# Nanobody binding to ribosomal protein bS6

The target is small ribosomal subunit protein bS6 from an Omnitrophica bacterium.

Target sequence: MNNYEAIFIIKSDKEENIEKAINQITKNVTDNKGKVLKTEKWGNKRLAYPIKKHKEGAYIKLNFSLDPLQVVKLDKACKLISGILRALIIKK

Starting nanobody, numbered sequentially along its chain: QVQLVETGGGLVQAGGSLRLSCATSGFIFMMVELGWYRQAPGKERELVASIDDDGYPDYADSVKGRFTISRDNAKNTISLEMNSLKPDDTAVYYCNIIMGPMDEPFNWGQGTQVTVSS

Structure prediction before any mutation:
Amino acid sequence: MNNYEAIFIIKSDKEENIEKAINQITKNVTDNKGKVLKTEKWGNKRLAYPIKKHKEGAYIKLNFSLDPLQVVKLDKACKLISGILRALIIKK
Amino acid sequence: QVQLVETGGGLVQAGGSLRLSCATSGFIFMMVELGWYRQAPGKERELVASIDDDGYPDYADSVKGRFTISRDNAKNTISLEMNSLKPDDTAVYYCNIIMGPMDEPFNWGQGTQVTVSS
Repeated sequence: MNNYEAIFIIKSDKEENIEKAINQITKNVTDNKGKVLKTEKWGNKRLAYPIKKHKEGAYIKLNFSLDPLQVVKLDKACKLISGILRALIIKK
Repeated sequence: QVQLVETGGGLVQAGGSLRLSCATSGFIFMMVELGWYRQAPGKERELVASIDDDGYPDYADSVKGRFTISRDNAKNTISLEMNSLKPDDTAVYYCNIIMGPMDEPFNWGQGTQVTVSS
């Protein structure tokens, strides 16, 4: 089990889409035997460049633990979430 | 720790070619966009090419048709193939993760110098 910090940029068109994406990310972590340690909502921020025609995005920081062998599976599962514009996972 | 290391710069004559490489570590290639920036003496650092997680590139007008960005997710690298180089391309070239407009990119590396002589 390793600790990770992830930053997600989520489509901010509707608040319900933000919560849906957070719930899907959390489920993907737990489905891969991980544990979400902390979720921080940083609010909407204007993007220097539009991402997929979006000029703003909701920033979410997630701290979680996961077996490093499962990180590829988490990555693949999160790519199926249409609400995620960008994601970065950093090893802690 | 997030690290980005640029290599491949050098001195070339106008019309020449160079290939830059950026080795990355400390993060997982999930849904990141990466880019090449350059900074000429007395000028601001500018984004010249970017590549998203699906591999779709984008280019500044000044380099379109001459530069090609690529990514290799197996090696955690991005590259910049630079052809038909001009003296105006002379700069220190940097790579970085593109995560948002109002945040600074992660710590800049030392960059790699490209010098194009006439």

All structures and binding effects described here are computed predictions, not measurements.

## Round 1

Does I28T + F106Y make the starting nanobody a better or a worse binder?

Prediction: A better binder, which becomes the template for further replacements. In CDR1, T28 keeps the backbone hydrogen bond with target I89, adds a hydrogen bond to that backbone, and packs against target D75 instead of V71. In CDR3, Y106 still meets target L88 and I90. Threonine's hydroxyl may help, but the two replacements cannot be judged separately.

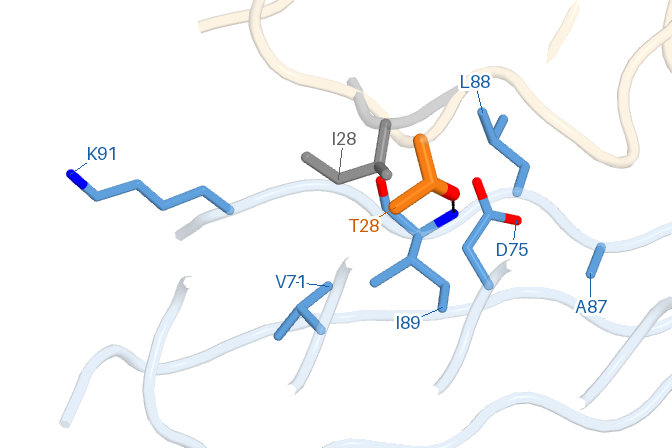
I28T near target V71, D75 and I89, with the old side chain gray, the new one orange and target residues blue. These views use one predicted model apiece and draw its polar contacts as dashes; the text goes by what most predictions agree on, which may be fewer bonds.

## Round 2

Does the I97E variant bind more tightly than the template?

Prediction: No; binding is far weaker, and the template stays. I97 in CDR3 only grazes target L88, and the variant cannot be placed reliably. A charge may be poorly tolerated at this hydrophobic spot.

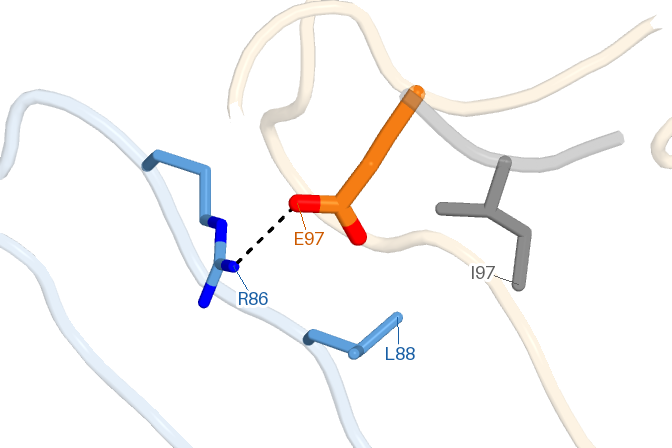
I97E beside target R86 and L88.

## Round 3

What happens to binding in the M30L variant?

Prediction: It likely goes up, and L30 joins the template. Both residues at this CDR1 position rest against target D75 and K76, with a backbone hydrogen bond to D75. The contacts do not explain the gain, though leucine's lower flexibility could contribute.

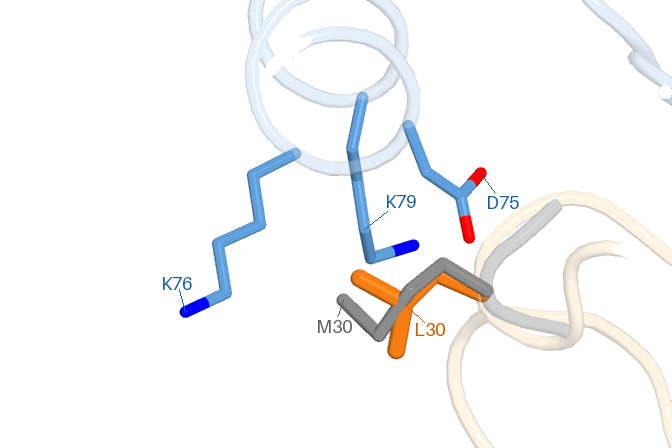
M30L beside target D75, K76 and K79.

## Round 4

Consider D52V. Does it raise, lower or preserve binding?

Prediction: Lowers it, so D52 stays. In CDR2, valine packs against target R86, which aspartate only brushes. However, binder D53 loses its salt bridge to target K52, and binder M31 loses contact with target I84 and R86. An acid may suit these basic surroundings better.

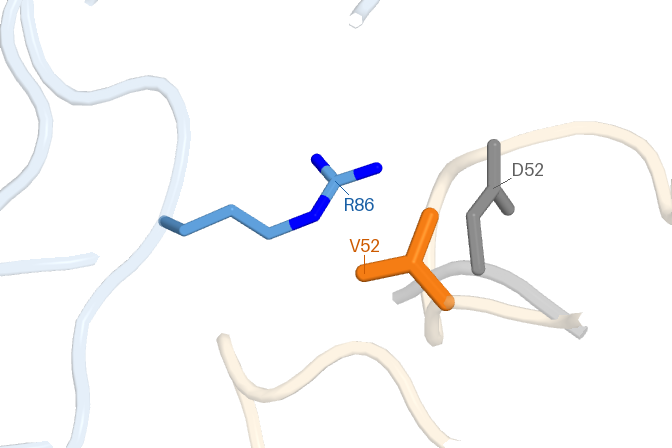
D52V next to target R86.

## Round 5

Is the nanobody a better or a worse binder with L30R + P101G?

Prediction: A much worse binder, and neither replacement is kept. R30 gives up leucine's contacts with target D75 and K76 and merely grazes K79, whose like charge may repel it. In CDR3, G101 trades packing against target L47 for a backbone hydrogen bond to Y59. Either replacement could be responsible.

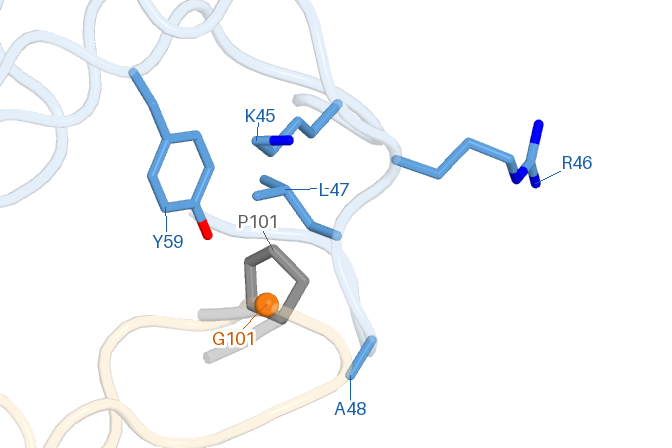
P101G near target L47, A48 and Y59.

## Round 6

Does M102L give tighter binding than the template?

Prediction: No, binding is essentially unchanged, and M102 remains. This CDR3 methionine touches target W42 and Y59, whereas leucine reaches only Y59. The W42 contact therefore seems to contribute little.

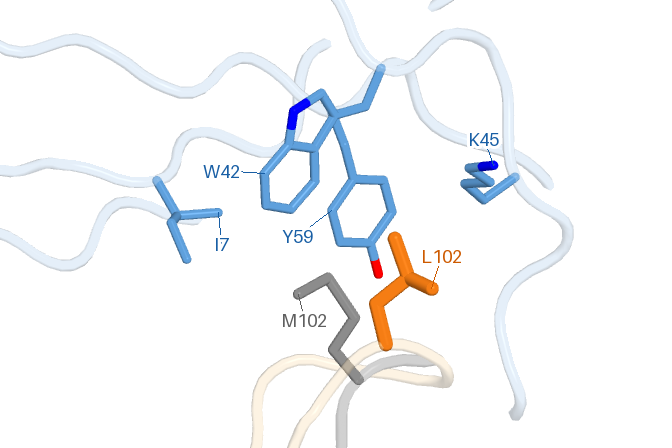
M102L near target W42 and Y59.

## Round 7

What happens to binding with D103P?

Prediction: It likely stays put, and the template keeps D103. Neither residue at this CDR3 position makes lasting contact with the target, which may be why losing the charge and restricting the backbone matter little.

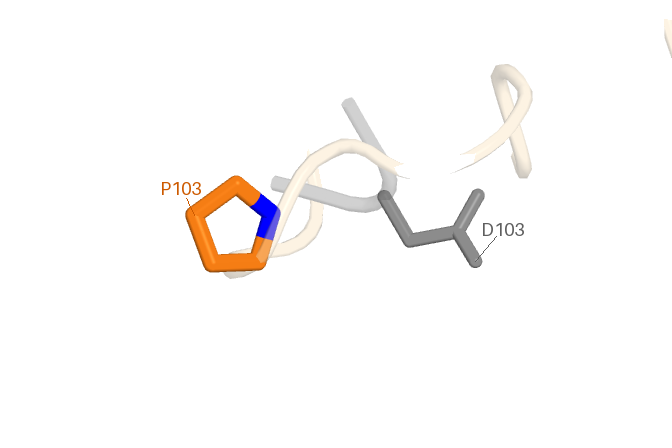
D103P, with the old binder overlaid on the new pose and no target residue close enough to draw.

## Round 8

Consider G26S + G100E. Is binding raised, lowered or preserved?

Prediction: Lowered sharply, so both glycines stay. G26 in CDR1 lightly touches target I89, I90 and K91, and G100 in CDR3 brushes target Y59. The variant has no dependable bound structure to explain the loss. Either site may need glycine's small size or backbone freedom.

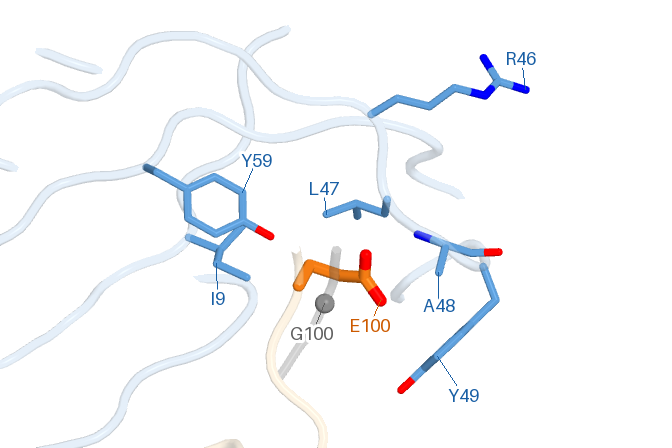
G100E near target A48, Y49 and Y59.

## Round 9

Does D52I turn the template into a better or a worse binder?

Prediction: A worse binder, so it is dropped. Like valine, isoleucine packs more fully than aspartate against target R86. Binder D53 loses its links to target K52 and K79, and binder D54 loses its salt bridge to K79. Both branched hydrophobic residues appear to unsettle neighbouring charge pairs.

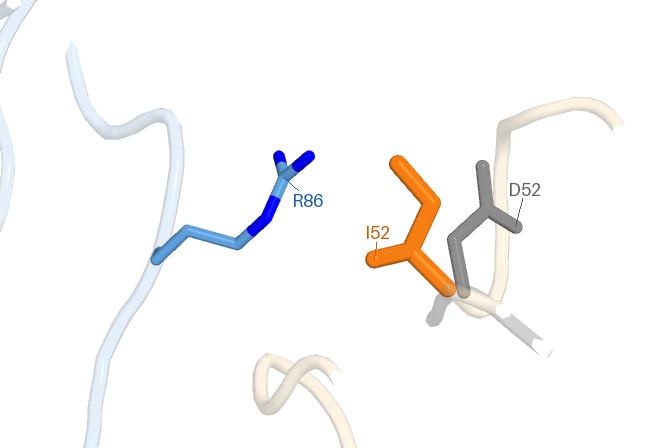
D52I next to target R86.

## Round 10

Does the F27L + P101R variant bind more tightly than the template?

Prediction: No; binding is far weaker, and the pair is discarded. L27 in CDR1 retains contact with target L88. R101 leaves target L47 for K45 and Y59 and hydrogen-bonds to the R46 backbone, while binder T28 loses its packing and its added bond to target I89. A smaller residue at 27 or a positive charge near target K45 could be the cause.

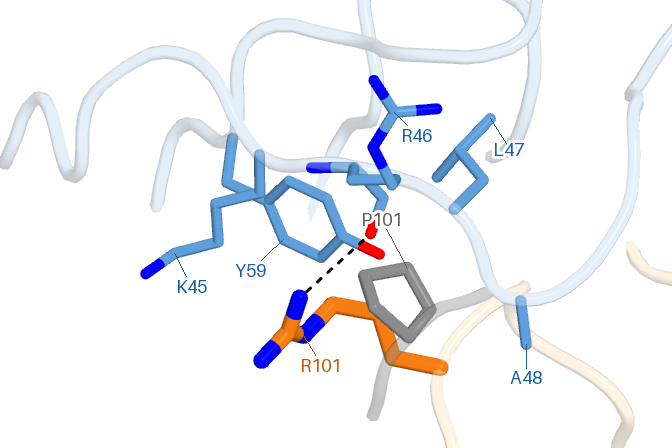
P101R near target K45, R46, L47 and Y59.

## Round 11

What happens to binding in the P101L variant?

Prediction: It likely goes up, and L101 enters the template. Leucine packs against target I9 and Y59 in place of L47, and binder G100 gains a backbone hydrogen bond with target A48, although binder M31 and M99 shed some packing. The A48 bond also appears in rounds 5 and 10, so leucine's hydrophobic fit is the more distinctive explanation.

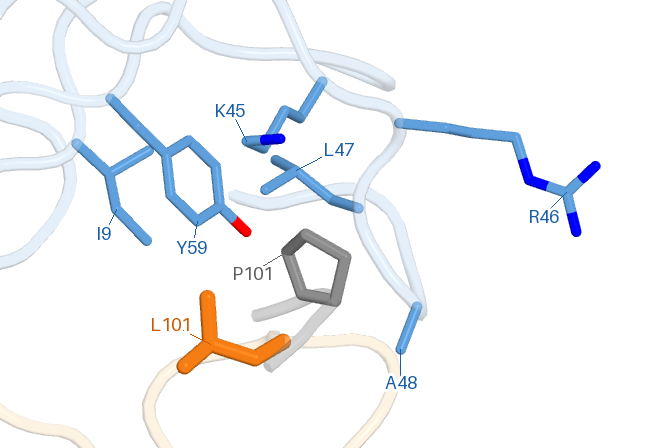
P101L near target I9, L47, A48 and Y59.

## Round 12

Consider M31Y. Does it raise, lower or preserve binding?

Prediction: Lowers it greatly, so M31 stays. This CDR1 methionine nestles among target C78, K79, I84 and A87 and shares a backbone hydrogen bond with A87. Tyrosine meets only D75 and K79, and binder F29 and L30 lose their backbone bonds to target D75. The ring probably fits poorly and displaces the loop.

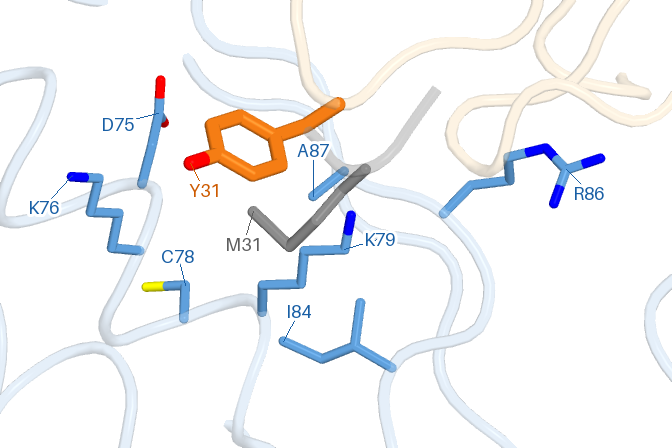
M31Y near target D75, C78, K79, I84 and A87.

## Round 13

Does Y106S make a better or a worse binder?

Prediction: A better binder, and the new template. Tyrosine leans on target L88, whereas serine has no persistent target contact. The contacts leave this gain unexplained.

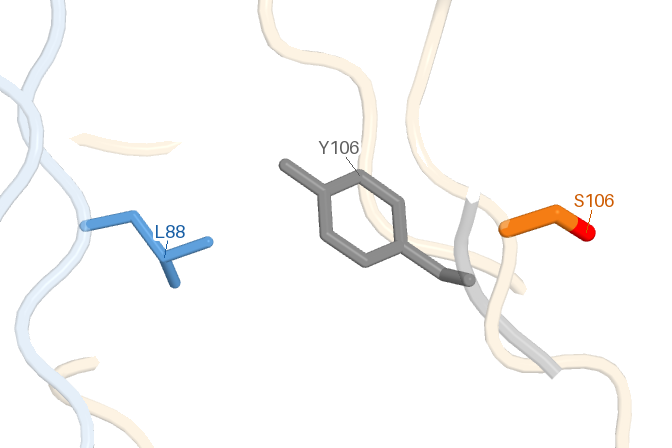
Y106S near target L88.

## Round 14

Does F29V bind more tightly than the template?

Prediction: No, binding is about the same, and F29 is retained. Both residues hydrogen-bond to target D75 through the CDR1 backbone, which plausibly makes the side chain less important. Elsewhere, the binder gains backbone bonds to target K79 and K91 but loses the salt bridge to K52.

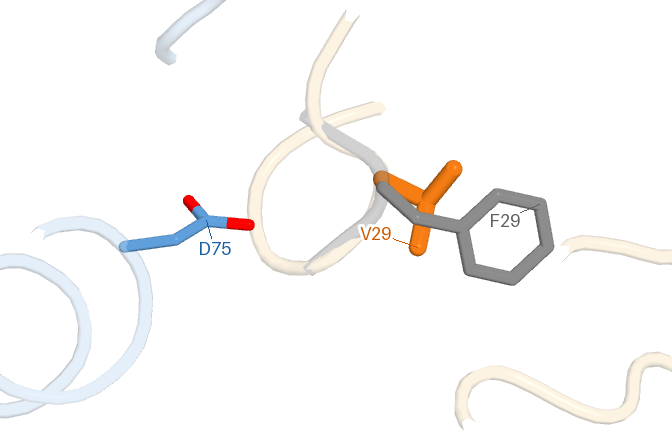
F29V beside target D75.

## Round 15

What happens to binding with M31F?

Prediction: It likely falls steeply, and the template is unchanged. Phenylalanine keeps methionine's packing partners and adds target R86, but loses the backbone bond with A87. Binder F29 also loses its bond to target D75. Together with round 12, this suggests that ring bulk is the problem, rather than tyrosine's hydroxyl alone.

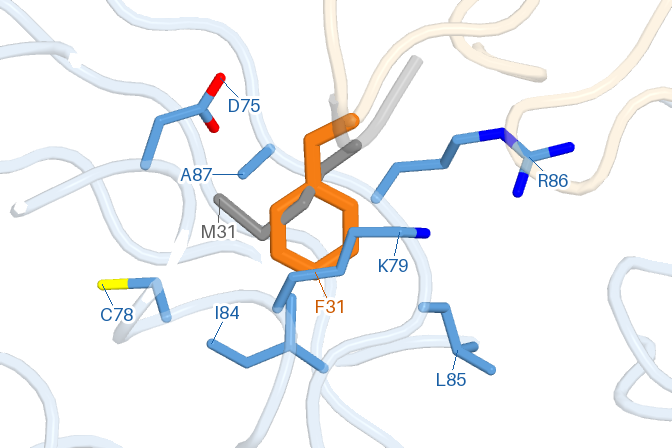
M31F near target C78, K79, I84, R86 and A87.

## Round 16

Consider F29S + L101E. Is binding raised, lowered or preserved?

Prediction: Lowered greatly, and neither is carried forward. S29 loses the backbone bond to target D75, and binder T28 loosens its hold on target I89. E101 keeps target Y59 but leaves I9, a hydrophobic partner unlikely to suit a carboxylate. Each replacement's share of the loss is unknown.

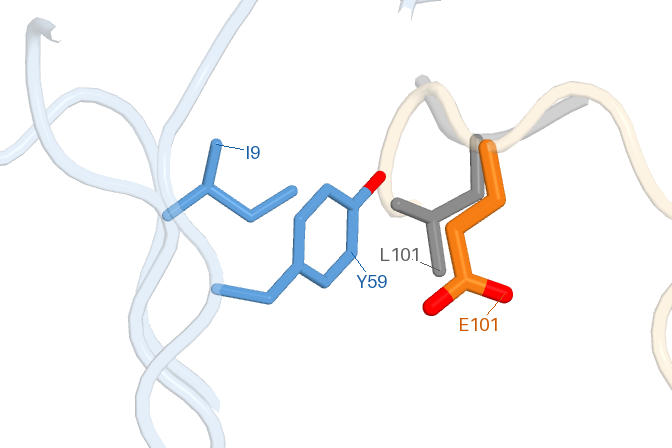
L101E near target I9 and Y59.

## What this target wants

The best design is the template from round 13. It carries I28T + M30L + P101L + F106S relative to the start and is predicted to bind far better, with a confidently modelled interface.

Final sequence: QVQLVETGGGLVQAGGSLRLSCATSGFTFLMVELGWYRQAPGKERELVASIDDDGYPDYADSVKGRFTISRDNAKNTISLEMNSLKPDDTAVYYCNIIMGLMDEPSNWGQGTQVTVSS

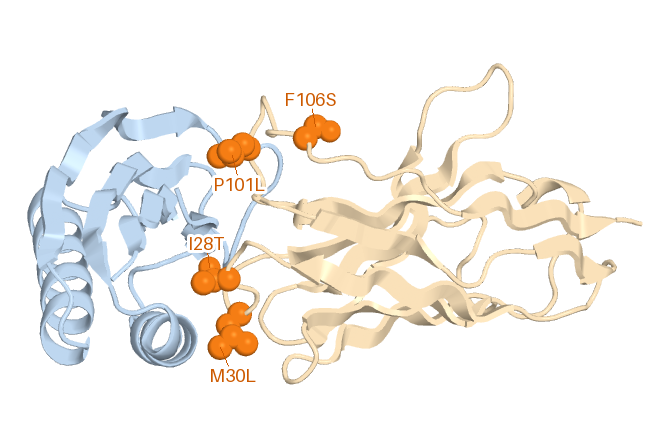
The final complex, with the target pale blue, the binder pale orange and side chains that differ from the start as orange spheres.

The predictions favor a CDR1 whose backbone hydrogen-bonds to target D75, A87 and I89. Leucine suits binder position 30, flexible methionine suits 31, and threonine fits at 28, though it is tested only in a pair. Binder F27 and V32 cover target L88.

They also favor acids facing the target's basic residues: binder E33, D53 and D54 form salt bridges within the patch of target K52, K79 and R86. In CDR3, hydrophobic M99 and L101 meet target I9, and G100 pairs with the backbone of target A48. Serine is preferred to tyrosine at binder position 106.

In the binder, the predictions argue against aromatic rings at 31, branched hydrophobic residues at 52 and glutamate at 97. Charges at 30, 100 and 101 are also suspect, although that evidence comes only from paired replacements.